The target is ferric-chelate reductase 1-like 3 from the lobster Homarus americanus, or possibly one domain of it: MGQRLTVCAVVLISVLSVQGWPGGAPSNICFEGYVPNHGNTVGITNNNYKIEIKRLTNNNFGVELSHPTNSLFRGFLIYPVDITETPIGGGEFTNLDTNTKNFSCNGVSLITHTNNSLKQTVLAEYKTTTTEPAGFKAVVVITDHEDYYILSSLNQ

The starting design is a 64-residue minibinder: MVTREELGEMFEQFFEMMDEMMEALEQAEGEEAEELEREFEEQTSEQLQQMFQAMNQVERAEQQ

Backbone model:
């Protein structure tokens, strides 16, 4: 237990960070080599699942994963993107229910399910700190590994 | 080349890992929790890298 890295999301001035140890977690590799196709969705044949955003306040967005006829799903992964659909940081998901876990990688906040129950809707809030997302992408898993969709709010 | 089915298996593996991590962190305390968080952070970033690279391939294949 020698040294530590100190990571700070927003600094006005100053936190006295006496040491940082290089060689921390390789979390910066999580999107390495990813070059998304703008507006792409996967498994779109007769797929009506959707990921939508709406502004709630200047710095807060509502994010909803749903189906217009309330078809169910077991799993999801949702994350913010810029206009090229590249995962982007500069904010954080908040106000999560017990079916949703927030985690981060390389400064990007992501949410995923905490259990395999059948779900009708995911509602989350995304609070911006430095950068406004252009949209959100989602993986939604219906029942198993062959029955999933990859969705983009930019293509709706 | 990653197939649609193989990508789906990667999603399931990732979700299973997250579920195991959640359970382990709920049981852990103090230094054990800190070490587990670091371990899972590393595993998460490695798995995400593989998943997103695979997503590139499937997304391009279905662009037709």
């Amino acid at each position: 237990m020698g040294q530590r890295l100190t990571v700070c999301a927003v600094v006005l001035i100053s936190v006295l960070s006496v040491q940082g140890w290089p060689g921390g977690a390789p979390s910066n590799i999580c999107f390495e080599g990813y070059v998304p196709n703008h507006g792409n969705t996967v498994g779109i044949t007769n797929n009506n699942y959707k990921i939508e955003i709406k502004r709630l306040t200047n710095n807060n967005f509502g994010v909803e994963l749903s189906h217009p006829t309330n078809s169910l799903f077991r799993g999801f992964l949702i994350y913010p993107v810029d206009i090229t659909e590249t995962p982007i940081g500069g904010g954080e998901f908040t106000n999560l229910d017990t079916n949703t876990k927030n985690f981060s990688c390389n400064g990007v906040s992501l949410i995923t399910h905490t259990n395999n129950s059948l779900k009708q809707t995911v509602l989350a809030e995304y609070k911006t700190t430095t950068t406004e997302p252009a949209g959100f992408k989602a993986v939604v898993v219906i029942t198993d590994h062959e029955d999933y969709y990859i969705l983009s709010s930019l293509n709706q | 080349m990653v197939t649609r089915e193989e990508l789906g298996e990667m999603f399931e593996q990732f979700f299973e890992m997250m579920d195991e991590m959640m359970e382990a962190l709920e049981q852990a305390e103090g230094e054990e929790a800190e070490e587990l968080e670091r371990e899972f952070e590393e595993q998460t970033s490695e798995q995400l890298q593989q998943m997103f690279q695979a997503m590139n391939q499937v997304e391009r294949a279905e662009q037709q």

The binder lays two helices across the target's strands and neighbouring loops. Helix 1 runs from target Tyr148 past His113 to Lys101, while helix 2 follows the target from Pro26 to Gly43. All structures and binding outcomes here come from computation, not measurement.

Each variant is compared with the template, the best design so far. Mutated residues always belong to the binder, and the partners they touch belong to the target.

## Variant 1: S45P+Q53K+R60A

Ser45, Gln53 and Arg60 hydrogen-bond to the target backbone at Pro26, Glu32 and Val35, respectively. Carrying S45P+Q53K+R60A, the binder forms a predicted interaction weaker than the template's. Pro45 rests against Ile29, Cys30 and Cys105, while Lys53 and Ala60 hardly reach the target. The lost hydrogen bonds may explain the decline, and proline may also strain the helix. The template is unchanged.

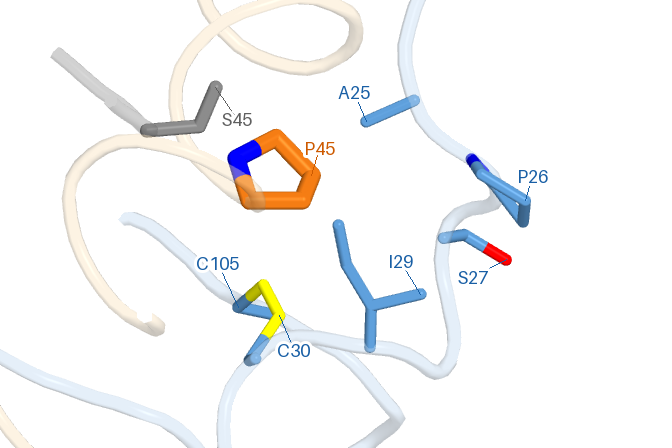
S45P beside target Pro26, Ile29, Cys30 and Cys105, with the old side chain gray, the new one orange and target residues blue. The close-ups each come from a single predicted structure, whose polar contacts are dashed; the text follows the consensus of the predictions, so the two can differ.

## Variant 2: D19E+N56P

Asp19 has no lasting partner, and Asn56 hydrogen-bonds to the backbone of Gly33 and Val35. Swap in D19E+N56P and the modelled binding ends up stronger. The pose shifts, and Glu19 hydrogen-bonds to His113, plausibly helped by its extra methylene. Pro56 keeps contact with Tyr34 and Val35 and makes a backbone hydrogen bond to Asn37. Either mutation could be responsible, and both enter the template.

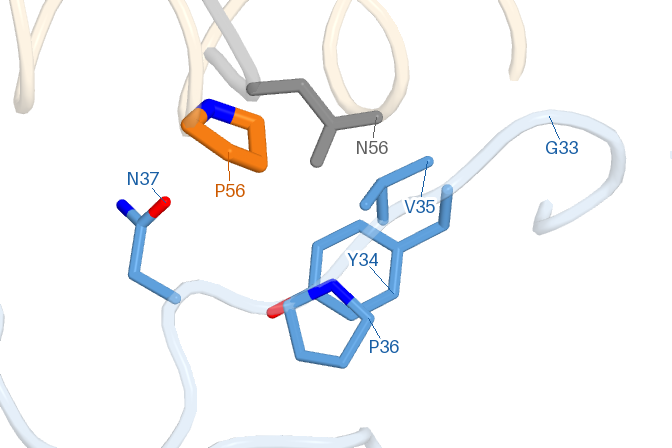
N56P beside target Gly33, Tyr34, Val35 and Asn37.

## Variant 3: E12L+E35A+S45A

Glu12 hydrogen-bonds to His145, Ser45 bonds to the backbone of Pro26 and Cys30, and Glu35 has no regular contact. For E12L+E35A+S45A, the model expects binding to hold about level. Leu12 lies against Asp144 and His145, Ala45 lies against Ser27 and Ile29, and Ala35 remains free. Packing, together with new hydrogen bonds from binder Arg4 and Glu5, may offset the lost bonds. The template stays.

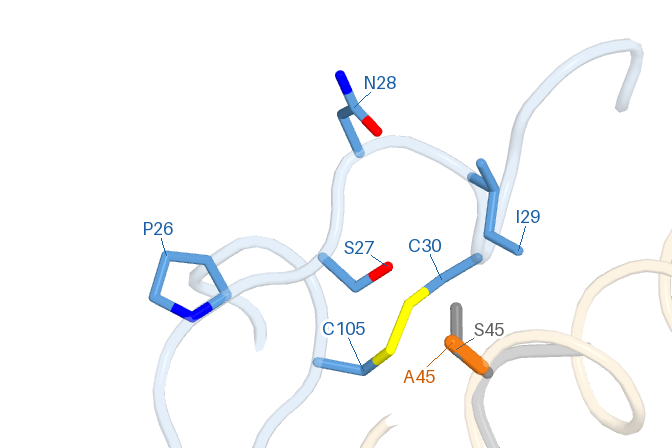
S45A beside target Pro26, Ser27, Ile29 and Cys30.

## Variant 4: F15E+M22N+Q49W

Phe15 sits against Phe76, Leu77, His113 and Val141. Met22 touches Lys101 and Thr114, and Gln49 meets Ile29, Cys30 and Glu32. The F15E+M22N+Q49W variant is predicted to bind far less strongly. It has no reliable modelled placement and is discarded. Putting a carboxylate into the largely nonpolar site of Phe15 is the likeliest cause, although the other mutations may contribute.

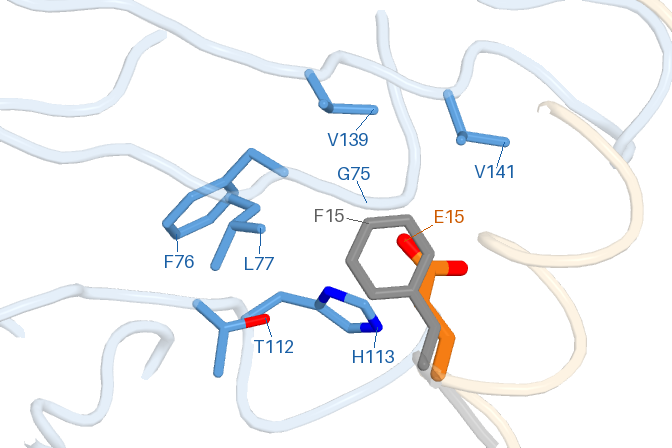
F15E laid onto the template's pose, near target Phe76, Leu77, His113 and Val141.

## Variant 5: L7M+Q63D

Leu7 leans on Tyr148, and Gln63 on Val42. With L7M+Q63D, the predicted interaction is much weaker than the template's. The model cannot dock this variant with confidence, and it is dropped. Methionine is more flexible than leucine, and aspartate is shorter than glutamine and charged, but the modest original contacts do not explain so large a loss.

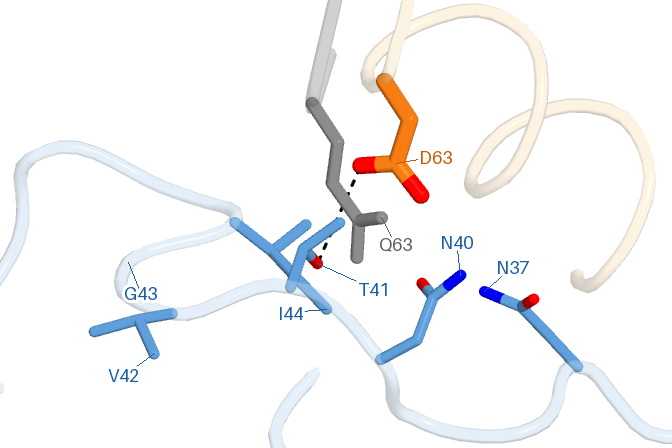
Q63D near target Thr41, Val42 and Gly43.

## Variant 6: M18Q+M21E+M22T

Met18 touches Phe103, Met22 touches Lys101 and Thr114, and Met21 has no steady partner. Swap in M18Q+M21E+M22T and the result is predicted to be a stronger binder. In a shifted pose, Gln18 and Thr22 hydrogen-bond to Lys101, and Glu21 forms a salt bridge with it. Oxygen-bearing side chains presumably suit the lysine's ammonium group better than methionines do. This variant becomes the template.

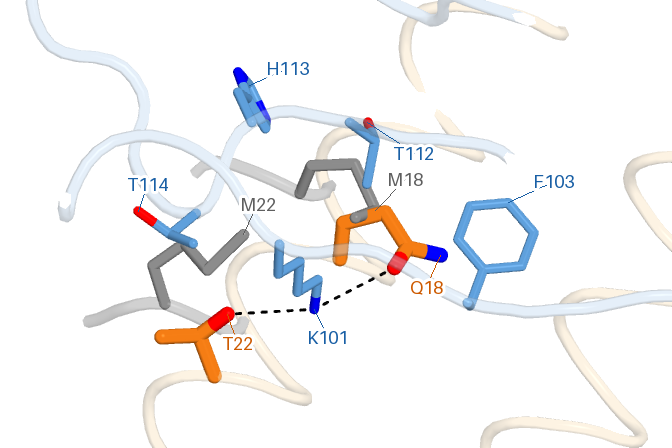
M18Q and M22T beside target Lys101, Phe103, Thr112 and Thr114.

## Variant 7: Q18M+T22A+F40H

Gln18 and Thr22 both hydrogen-bond to Lys101, while Phe40 makes no sustained contact. For Q18M+T22A+F40H, the model expects binding to fall. The pose moves, Met18 regains Phe103, Ala22 only grazes the target, and His40 finds no partner. Neither Met18 nor Ala22 offers a side-chain oxygen to Lys101, which supports a role for those hydrogen bonds. The template is retained.

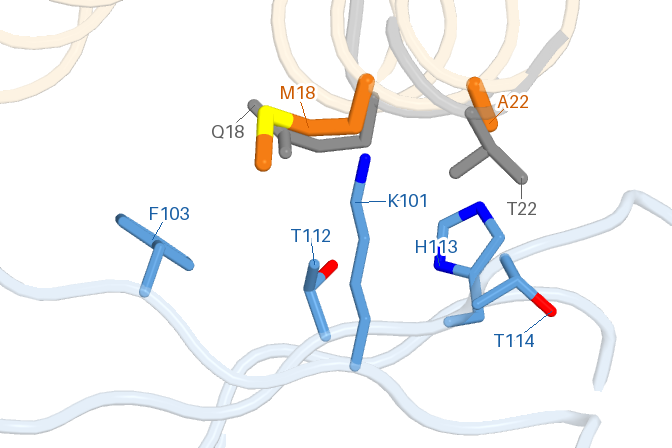
Q18M and T22A beside target Lys101, Phe103 and Thr114.

## Variant 8: E19Y+E20R+Q53E

Glu19 hydrogen-bonds to His113 and touches Asn115 and Asn116. Glu20 has no stable contact, and Gln53 rests on Gly33. The E19Y+E20R+Q53E variant is expected to bind less strongly. Tyr19 keeps only Asn115, and neither Arg20 nor Glu53 engages the target. Losing the His113 bond is a plausible cause, as is placing a negative charge near target Glu32. None of these mutations is kept.

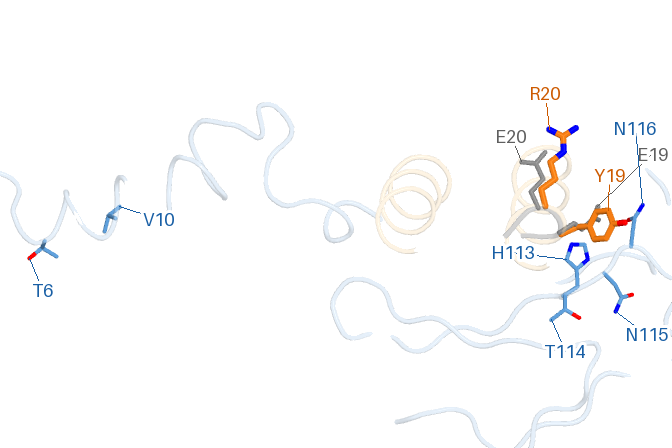
E19Y and E20R with target His113, Asn115 and Asn116.

## Variant 9: R4V+E46S

Arg4 lies against Tyr148 and hydrogen-bonds to its backbone, whereas Glu46 merely brushes Ile29. Carrying R4V+E46S, the binder is predicted to interact far more weakly than the template. No convincing complex emerges, so the template stands. Suspicion falls on R4V, because valine has neither the reach nor the side-chain hydrogen-bond donors of arginine.

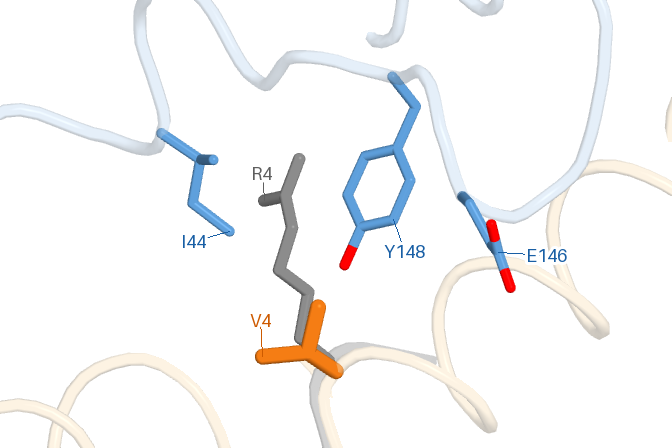
R4V superimposed on the template's pose, near target Ile44, Glu146 and Tyr148.

## Variant 10: E21H+E42Q+T44N

Glu21 forms the salt bridge with Lys101, Glu42 skims Val18 and Ala25, and Thr44 touches Phe103. Swap in E21H+E42Q+T44N and the computed binding ends up stronger. His21 and Gln42 make only glancing contact, and Asn44 stays on Phe103. These contacts do not explain the gain, but they suggest that the salt bridge is dispensable. All three mutations join the template.

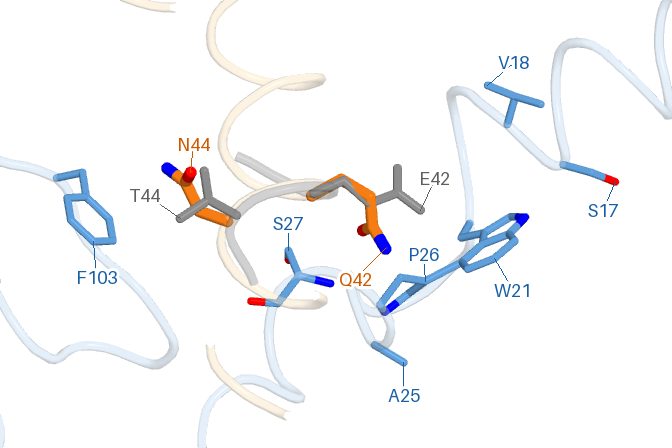
E42Q and T44N with target Val18, Ala25, Ser27 and Phe103.

## Variant 11: F11P+Q53E

Phe11 covers Val139, Tyr148 and Ile150, and Gln53 touches Gly33. For F11P+Q53E, the model expects binding to fall steeply. The binder's position becomes uncertain, and the variant is set aside. Q53E also appears in the milder decline of variant 8, so F11P is the chief suspect. Proline removes the aromatic ring from a hydrophobic patch and lacks the amide hydrogen that a helix needs.

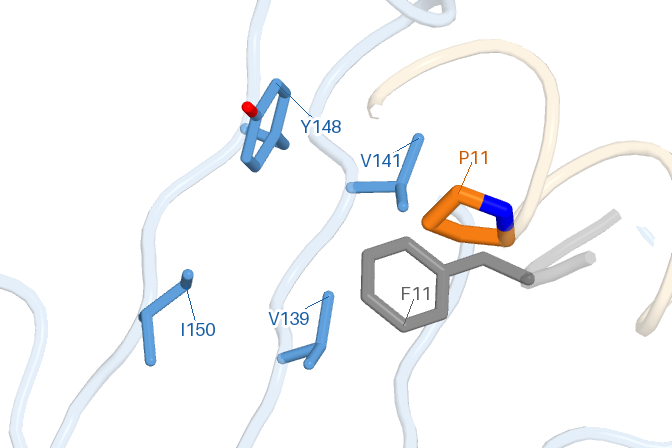
F11P near target Val139, Tyr148 and Ile150.

## Variant 12: N44V+Q63T

Asn44 contacts Phe103, and Gln63 now contacts Thr41. The N44V+Q63T variant is predicted to bind much less strongly. Val44 still meets Phe103, but Thr63 scarcely reaches Val42. On the other helix, binder Phe15 loses its backbone bond to His113, and Glu19 leaves Asn115 and Asn116. The effect may therefore be indirect, as the local contacts hardly account for its size. The template is unchanged.

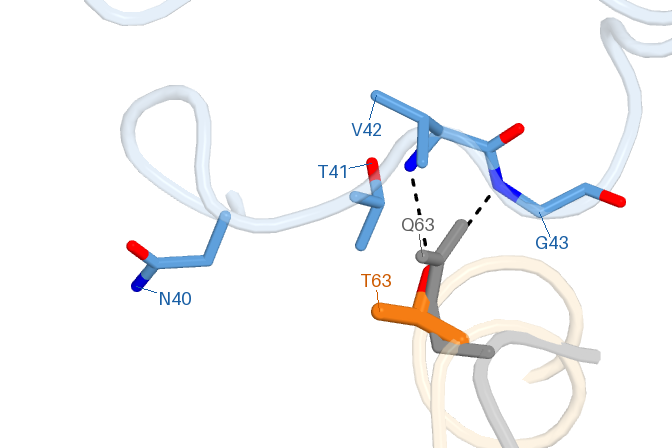
Q63T near target Thr41 and Val42.

## Variant 13: R4V+L48W

Arg4 holds Tyr148, and Leu48 nestles among Cys30, Phe103 and Cys105. With R4V+L48W, the predicted interaction is far weaker than the template's. The model settles on no dependable arrangement, and neither mutation is kept. Tryptophan may be too large for this site, but R4V also accompanies the collapse in variant 9 and could be enough by itself.

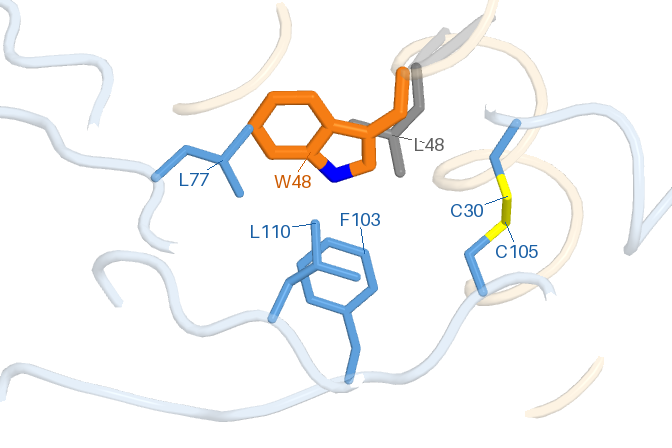
L48W laid onto the template's pose, among target Cys30, Phe103 and Cys105.

## Variant 14: E19D+T22M+P56N

Glu19 bonds to His113, Thr22 bonds to Lys101, and Pro56 meets Tyr34, Val35 and Asn37. Swap in E19D+T22M+P56N, restoring the starting residues at these positions, and the design ends up a weaker predicted binder. Asp19 bonds to His113 but misses Asn115 and Asn116, so the advantage of glutamate may lie in its wider reach. Met22 touches Lys101 without a hydrogen bond, and Asn56 returns to Gly33 and Val35. The reversions are rejected together, their separate effects unknown.

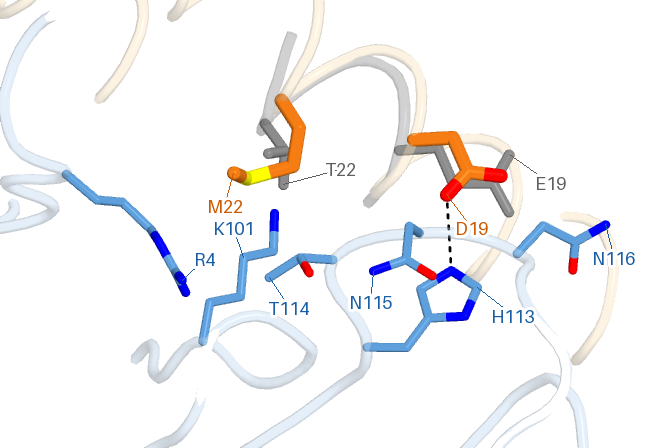
E19D and T22M with target Lys101, His113, Asn115 and Asn116.

## Variant 15: Q18D+F52Q+Q63R

Gln18 bonds to Lys101, Gln63 touches Thr41, and Phe52 sits among Phe31, Tyr34, Tyr79 and Pro87. For Q18D+F52Q+Q63R, the model expects binding to drop sharply. It yields no trustworthy binding geometry, and the template stays. Glutamine is probably a poor substitute for phenylalanine in this aromatic cluster, though the other mutations cannot be cleared.

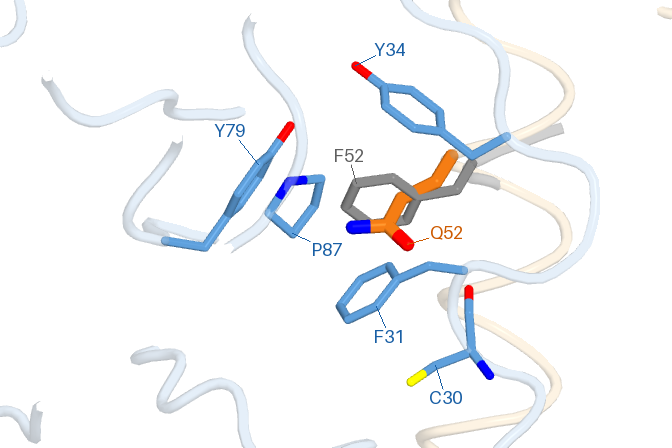
F52Q overlaid on the template's pose, among target Phe31, Tyr34, Tyr79 and Pro87.

## Variant 16: Q18W+Q53N+R60K

Gln18 bonds to Lys101, Gln53 rests on Gly33, and Arg60 now bonds to Asn37. The Q18W+Q53N+R60K variant is expected to bind far less strongly. Trp18 bonds to the His113 backbone instead of Lys101, Asn53 bonds to the backbone of Glu32 and Tyr34, and Lys60 all but loses Asn37. The pose shifts, and binder Phe11 and Phe14 lose Ile150 and Leu77, respectively. The bulky indole may displace helix 1, outweighing the new bonds. The variant is discarded.

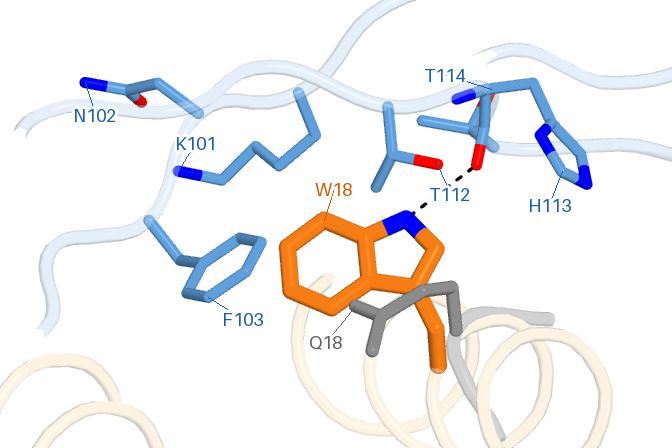
Q18W beside target Lys101, Phe103, Thr112 and His113.

## What the target wants

The best design is variant 10, which differs from the start by M18Q+D19E+M21H+M22T+E42Q+T44N+N56P. It is predicted to bind far better than the start, through a confidently modelled interface: MVTREELGEMFEQFFEMQEEHTEALEQAEGEEAEELEREFEQQNSEQLQQMFQAMPQVERAEQQ

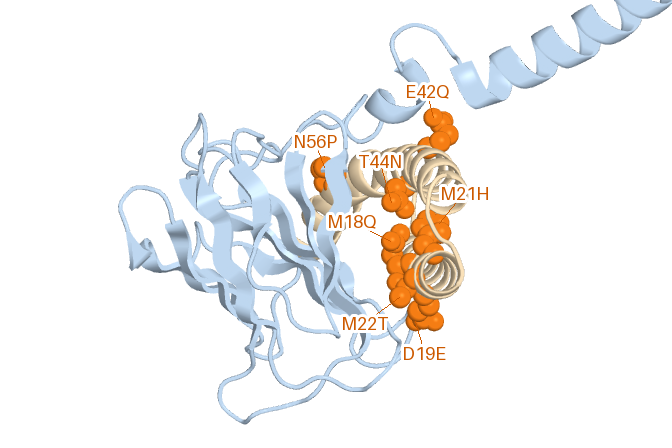
The final complex, with the target pale blue, the binder pale orange and the side chains that differ from the start as orange spheres.

Because mutations are tested in groups, preferences at single positions remain inferences. The predictions favor a hydrophobic core, with binder Phe11 on Val139, Tyr148 and Ile150, Phe15 on Phe76, Leu77 and Val141, Leu48 on Cys30, Phe103 and Cys105, and Phe52 in the aromatic cluster around Tyr34.

Around this core, they favor polar side chains of suitable length: binder Arg4 for Tyr148, Gln18 and Thr22 for Lys101, Glu19 for His113 and the adjoining loop, and Arg60 for Asn37. Pro56 is accommodated beside Tyr34 and Val35. Positions 12 and 45 appear tolerant of leucine and alanine, and position 21 need not be charged.

The predictions argue against charged or polar replacements for the core phenylalanines, proline at 11 or 45, tryptophan at 18 or 48, and valine at 4. Binder Gln53 and Gln63 are also best left alone, since every variant altering either has weaker predicted binding, even though their contacts are modest.